# Nanobody binding to a bacterial molybdenum cofactor biosynthesis protein

The nanobody covered a loop on the target, a bacterial molybdenum cofactor biosynthesis protein, along with neighbouring strands and helices that mixed hydrophobic and acidic side chains. All structures and binding effects described here were computed, not measured.

Target sequence: MNTLEIEWRHLEKDGSTCIRCTDTGQALNEVVAKLAEECRPHGWEIKYKETKLTEEDITESNMILFNGVPIESVIPEAKASESHCESCCEITGEPTTSCRTLEIKDQLYEGIPASIVREAICELAQCCK

Starting nanobody, the first baseline: QVQLQESGGGLVQPGGSLRLSCAASGDISSLFAVGWYRQSPGKQRELVATIIPGRPASHVYSVKGRFTISRENAKNAWYLQMNSLKPEDTGVYYCHAVTFTAEQSWGQGTQVTVSS

Folding the sequences together gives this model.
């Protein structure tokens, strides 16, 4: 049994998080639940945990790690970038807060969609084909 | 099994540089991704940089422009060049590797201390 450990690191303050983290969290919950069922017959177990970050670690917010490997390293032609995050500014109180984005070729993703999370899991776990 | 050994840590003044090395031995043909993590006192271990052969390196924002991961295929080694070091970079640095079957390997860690 091989194990794919997924860690989502995201900013949280007083029970609130930014819009892009909310979108990513929803995508993760959907994909992890579905793929955990699909992958078990192929000898893969999926484990998932959230790591809540403070304002001090804002630059790591919305990071997804697969056995310690970031999603931008898993997805072909992907790279980490950043953009101004208005909802993060509201949480930190800083008017110039930037948060992580995922860039794939010429597409910029602030909230990471379910299809991209699924693609990363399928690249690493031998259970999607 | 893959075994990892770090070297190159030490004490350095702010603004200084260090180069960390990770040497891999064992079943090195099974490696998929390699990288560096660090852990400051009282904090969780955090990613610093990752590289997969044939793909661009990835660095976390806090070290972008200051740290550079590189990999030397012929020596089964990878490196972290750390420039413009700051006190907040102080911590234990761990090399990390993941195989195609999702097995993770960690080094024992090397201390980096940036003191003013």
């Amino acid at each position: 049994m091989n194990t794919l450990e997924i860690e989502w690191r995201h900013l949280e303050k007083d029970g609130s998080t930014c819009i892009r983290c909310t979108d990513t969290g929803q995508a993760l919950n959907e994909v992890v639940a579905k793929l955990a069922e699909e992958c078990r017959p192929h000898g893969w177990e999926i484990k998932y945990k959230e790591t809540k970050l403070t304002e001090e670690d804002i630059t790591e917010s919305n990071m997804i790690l697969f056995n310690g490997v970031p999603i931008e390293s898993v997805i072909p032609e992907a790279k980490a970038s950043e953009s101004h995050c208005e909802s993060c500014c509201e949480i930190t109180g800083e008017p110039t807060t930037s948060c992580r984005t995922l860039e794939i070729k010429d597409q910029l993703y602030e909230g990471i969609p379910a299809s991209i999370v699924r693609e990363a899991i399928c690249e690493l776990a031998q259970c999607c084909k | 099994q893959v075994q990892l050994q770090e070297s190159g840590g030490g004490l350095v003044q702010p603004g200084g540089s260090l180069r960390l090395s990770c040497a891999a031995s064992g079943d090195i043909s099974s490696l998929f991704a390699v990288g560096w993590y660090r852990q400051s006192p009282g904090k969780q271990r955090e990613l610093v940089a990752t590289i997969i052969p044939g793909r661009p390196a990835s660095h976390v924002y806090s070290v972008k422009g200051r740290f550079t991961i590189s990999r030397e295929n012929a020596k089964n080694a990878w490196y972290l060049q750390m420039n413009s070091l700051k006190p907040e970079d102080t911590g234990v640095y761990y090399c990390h590797a993941v195989t195609f079957t999702a097995e993770q390997s960690w080094g024992q860690g090397t201390q980096v201390t940036v003191s003013s």

Numbering is sequential along each chain rather than by an antibody scheme. Residues belong to the nanobody unless labelled as the target's.

## 1. Candidate I52→V + Q104→H

I52→V + Q104→H was predicted to improve binding and became the baseline. In CDR2, the smaller valine traded target S73 for hydrophobic V69. In CDR3, glutamine had rested against target N67, whereas histidine only grazed that area. The pose shifted, bringing F32 against target L4, W44 and N67 but breaking the salt bridge from K43 to target D57. Neither mutation could be credited alone.

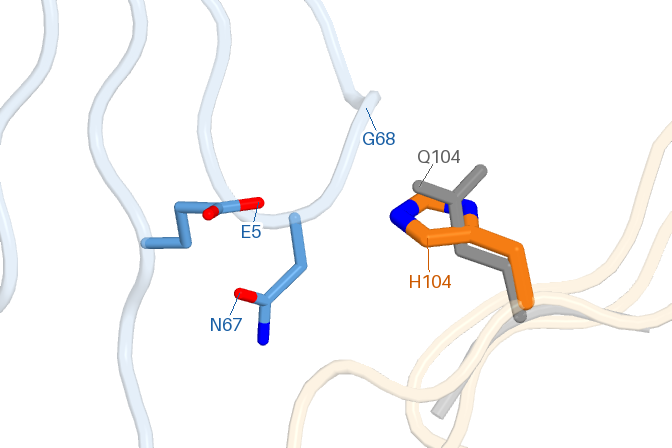
Q104→H near target E5, N67 and G68, with the old side chain gray, the new one orange and target residues blue. Each close-up shows one of several predicted models, with close polar atoms joined by dashes; only those that persist from model to model count as bonds in the text.

## 2. Candidate R55→S + V98→Q

R55→S + V98→Q was predicted to be strongly deleterious, and no reliable complex emerged. R55 in CDR2 had hydrogen-bonded to the backbone of target V74 and formed a salt bridge with target E123. Serine has neither that reach nor that charge. Glutamine also put a longer, polar group where CDR3's V98 had met target N67.

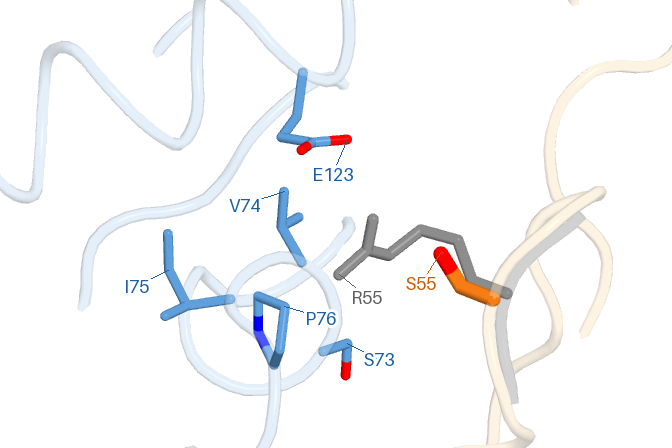
R55→S beside target S73, V74 and E123.

## 3. Candidate F32→Y + R55→V

With F32→Y + R55→V, binding was predicted to be much weaker and the pose became uncertain. F32 in CDR1 had lain among target L4, W44, N67, V69 and L124, a largely hydrophobic setting that might not have accommodated a hydroxyl. Valine, for its part, could not reproduce the polar bonds of R55.

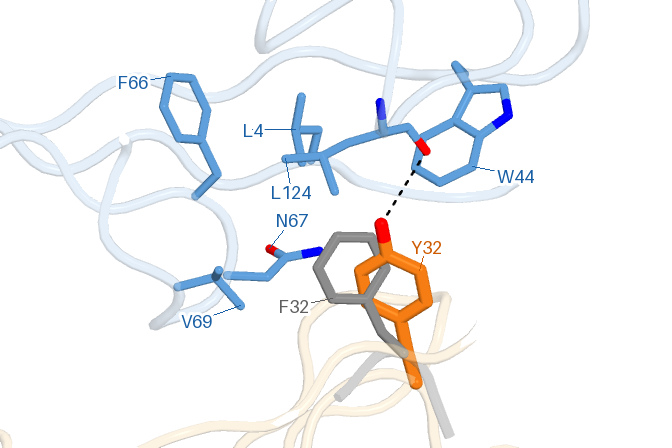
F32→Y among target L4, W44, V69 and L124.

## 4. Candidate T50→E + V52→L + R55→Q

The CDR2 combination T50→E + V52→L + R55→Q was predicted to impair binding severely, leaving no dependable pose. Glutamate added charge where T50 had brushed target V69 and S73, and leucine added bulk against V69. Glutamine can donate hydrogen bonds but cannot form a salt bridge with target E123. Any of these could have contributed.

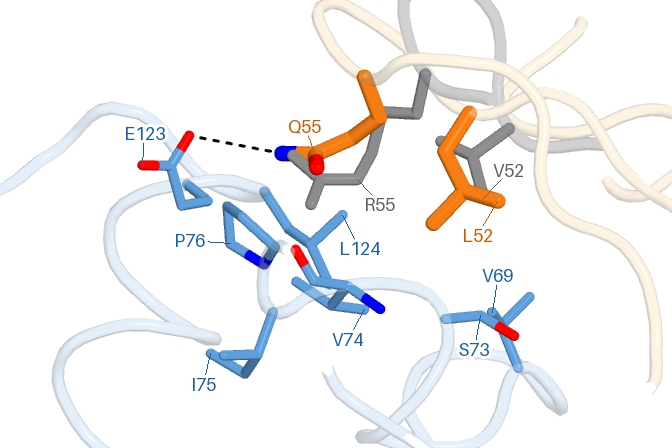
R55→Q and V52→L near target V69, V74 and E123.

## 5. Candidate V98→D + A102→S

V98→D + A102→S was predicted to be highly deleterious, with no convincing placement on the target. These small nonpolar CDR3 residues had touched target N67 and T3, respectively. Burying aspartate without a compensating charge is costly and offered a plausible explanation, though serine's share was unknown.

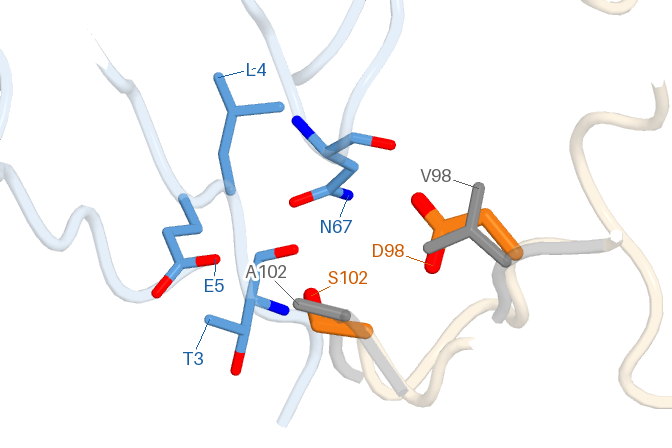
V98→D and A102→S near target T3 and N67.

## 6. Candidate R55→S + V98→D

The nanobody carrying R55→S + V98→D was predicted to bind far more weakly and could not be placed reliably. It lost the arginine that had engaged target V74 and E123, and gained a carboxylate where valine had met target N67. Both changes made it more negative, probably a poor match for this acidic surface.

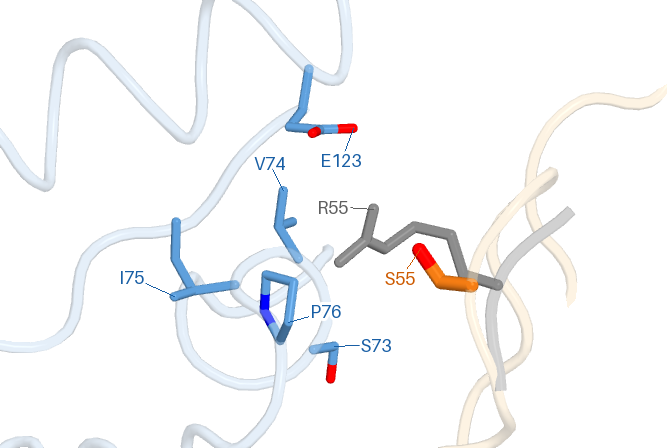
R55→S near target V74, P76 and E123.

## 7. Candidate S58→Q + V98→Q

S58→Q + V98→Q was predicted to impair binding greatly, and the binding mode was unresolved. S58 in CDR2 had hydrogen-bonded to target S73, a short-range contact that glutamine might overshoot. R55 was intact, so the mutation shared with candidate 2 raised suspicion of a polar residue at 98, without isolating it.

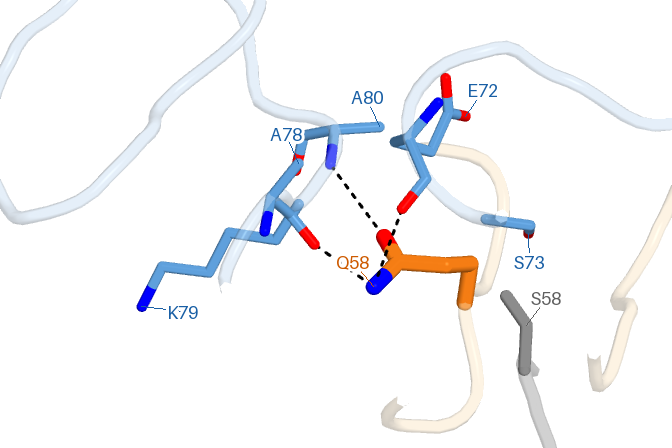
S58→Q beside target E72 and S73.

## 8. Candidate F100→S + A102→W

For F100→S + A102→W, the predicted effect was strongly deleterious, with no trustworthy pose. F100 in CDR3 had leaned on target N2 and W44 and shared a backbone hydrogen bond with target T3. Serine removed the aromatic surface, while tryptophan may have been too large for the spot alanine had occupied against T3.

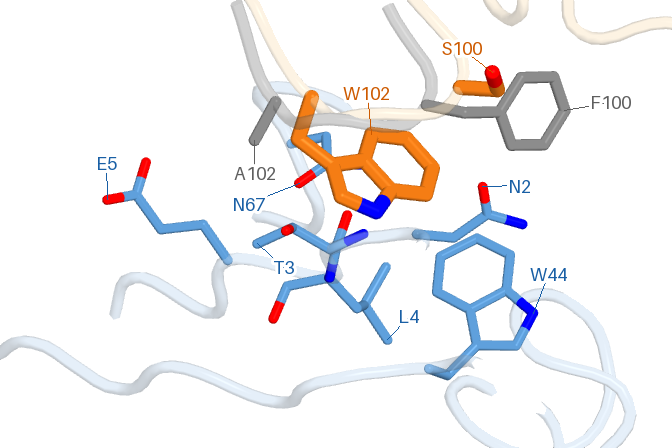
A102→W and F100→S near target N2, T3 and W44.

## 9. Candidate A102→H + H104→Y

A102→H + H104→Y was predicted to bind much more weakly, and its position on the target was uncertain. A rigid, polar ring at 102 may have crowded target T3. H104 had made only glancing contact with target E5, N67 and G68, so its contacts said little about tyrosine's effect.

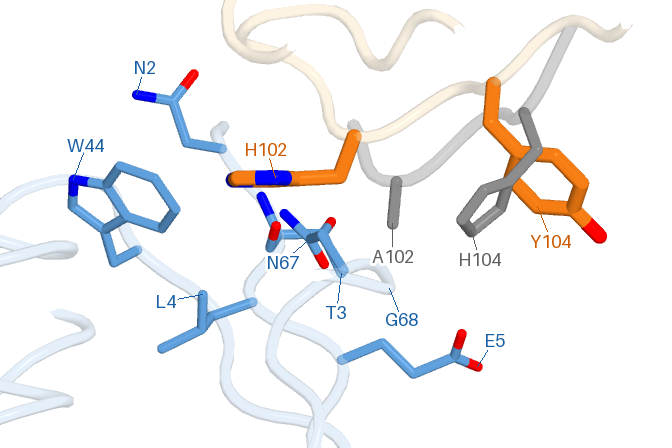
A102→H and H104→Y near target T3, E5 and N67.

## 10. Candidate R55→Y + S58→R

R55→Y + S58→R was predicted to impair binding, although less drastically. Tyrosine lay against target V74 and L124 but lost the backbone hydrogen bond and the salt bridge to target E123. R58 gave up serine's hydrogen bond to target S73 and reached the backbone of target E72, I75 and A78. These new contacts may have partly offset the losses. Candidate 1 remained the baseline.

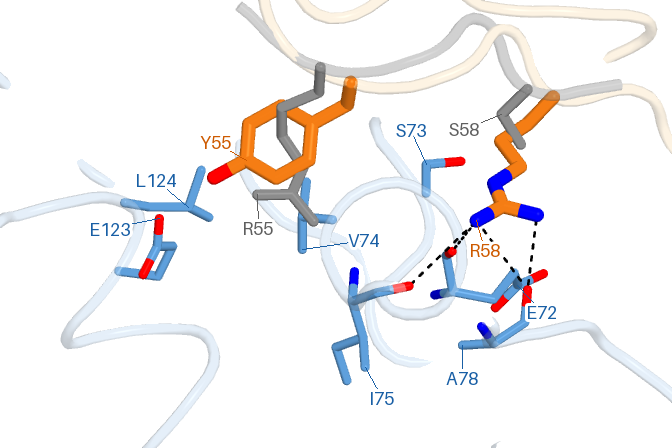
R55→Y and S58→R near target E72, V74, E123 and L124.

## 11. Candidate V98→L + H104→Q

V98→L + H104→Q was predicted to be beneficial and was carried forward. Leucine kept the contact with target N67 and extended to hydrophobic V69 and L124, while the restored glutamine settled against N67 again. The pose shifted: A33, Y37 and T50 met target V69, G68 and P70, respectively, and F32 withdrew from target L4, W44 and N67. The two mutations' contributions were not separated.

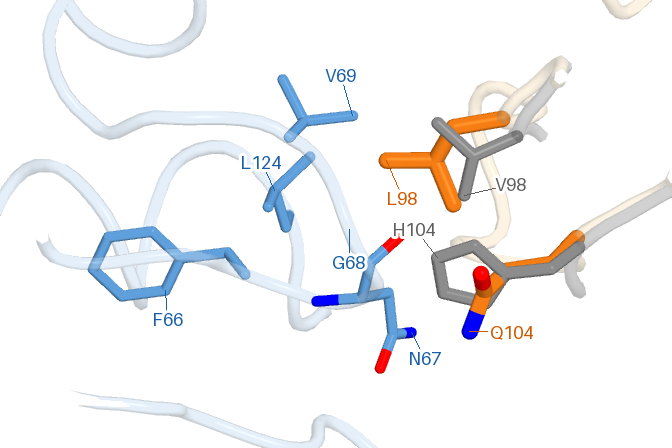
V98→L and H104→Q near target N67, V69 and L124.

## 12. Candidate F32→Y + L98→V

F32→Y + L98→V was predicted to be neutral, so the baseline stood. Tyrosine touched target L124 as phenylalanine had, and valine lost L124 but kept target N67 and V69. The backbone hydrogen bond from A102 to target N67 also disappeared. Tyrosine thus seemed tolerable in this pose, pointing tentatively to R55→V as the problem in candidate 3.

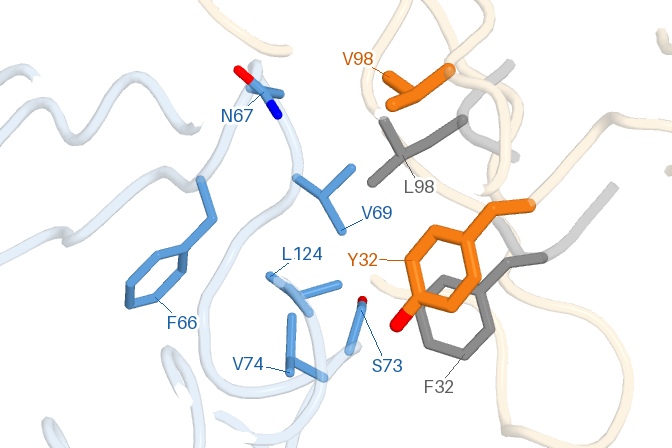
L98→V and F32→Y near target N67, V69 and L124.

## 13. Candidate I28→V + L98→V

I28→V + L98→V was predicted to leave binding essentially unchanged and was not kept. Neither residue at CDR1 position 28 made steady contact with the target. V98 held only target V69, giving up N67 and L124. Leucine's extra reach therefore appeared dispensable, suggesting that Q104 had mattered in candidate 11.

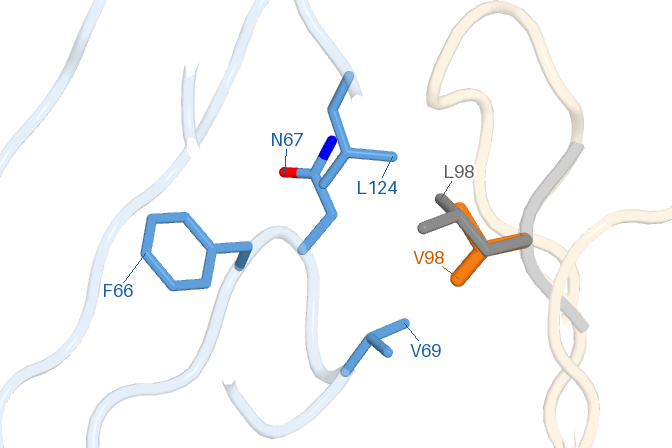
L98→V near target N67, V69 and L124.

## 14. Candidate F32→Y + L98→V + A102→L

F32→Y + L98→V + A102→L was predicted to bind more tightly and became the baseline. Y32 touched target V69 as well as L124, and V98 retained V69. A102 had touched target W44. Leucine kept that contact and the backbone hydrogen bond to target N67, while reaching target L4 and L124 and the surface of N67.

Only A102→L distinguished this candidate from the neutral candidate 12, so it accounted for the predicted gain in this background, probably by filling a hydrophobic recess. Serine is small and polar, and histidine and tryptophan are rigid rings, but those had been tried with other mutations and from a different pose.

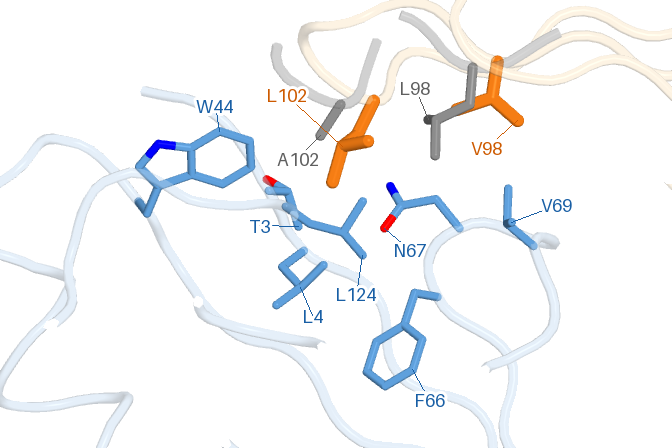
A102→L and L98→V among target L4, W44, V69 and L124.

## 15. Candidate Y32→N + R55→L

Y32→N + R55→L was predicted to be severely deleterious, with no credible complex. Asparagine removed the ring that had covered target V69 and L124. Leucine could replace neither R55's hydrogen bonds to the backbone of target S73 and V74 nor its salt bridge with target E123.

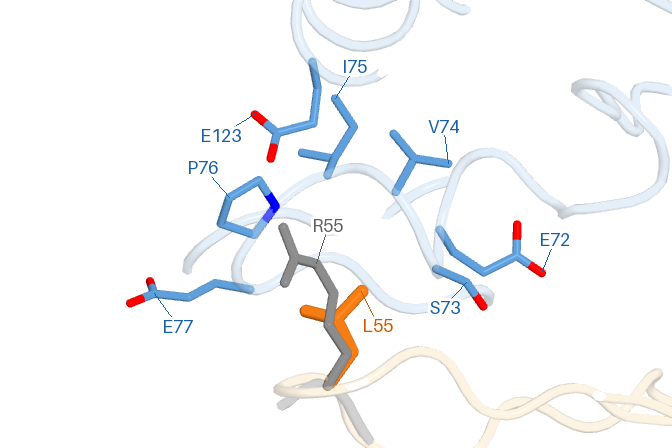
R55→L beside target S73, V74, P76 and E123.

## What this target wants from a binder

Candidate 14 was the best design, predicted to bind far more tightly than the start and with a confidently modelled interface. Its net mutations were F32→Y + I52→V + A102→L.

Final sequence: QVQLQESGGGLVQPGGSLRLSCAASGDISSLYAVGWYRQSPGKQRELVATIVPGRPASHVYSVKGRFTISRENAKNAWYLQMNSLKPEDTGVYYCHAVTFTLEQSWGQGTQVTVSS

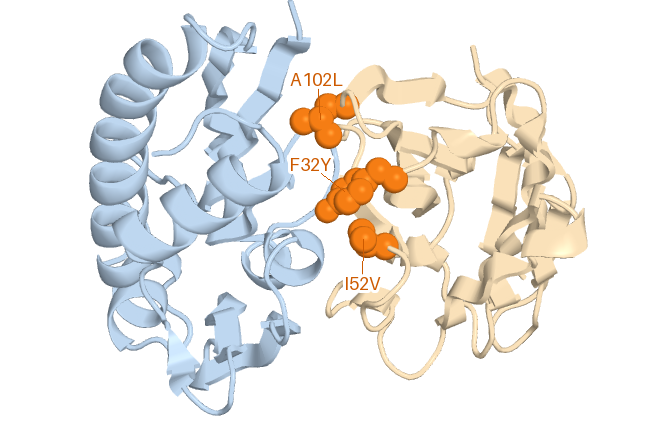
The final complex, with the target pale blue, the nanobody pale orange and side chains differing from the start as orange spheres.

The predictions favored hydrophobic coverage of target L4, W44, V69 and L124. Leucine at 102 had the clearest support, alongside phenylalanine or tyrosine at 32 and valine or leucine at 98. They also favored keeping R55 between the target's S73–V74 backbone and E123. Every candidate replacing it fared worse, although it was never mutated alone.

Around this core, the favored design had compact V52 and S58 against the target's E72–S73 helix and Q104 against target N67. Its unmutated framework contributed too: Y37 bonded to the backbone of target G68, L47 covered target M63 and P70, and K43 and K64 paired with target E56/D57 and E82, respectively.

On the evidence of combined mutations, the predictions argued against losing R55 or the rings at 32 and 100, placing polar or acidic residues at 98, and putting serine or a ring at 102.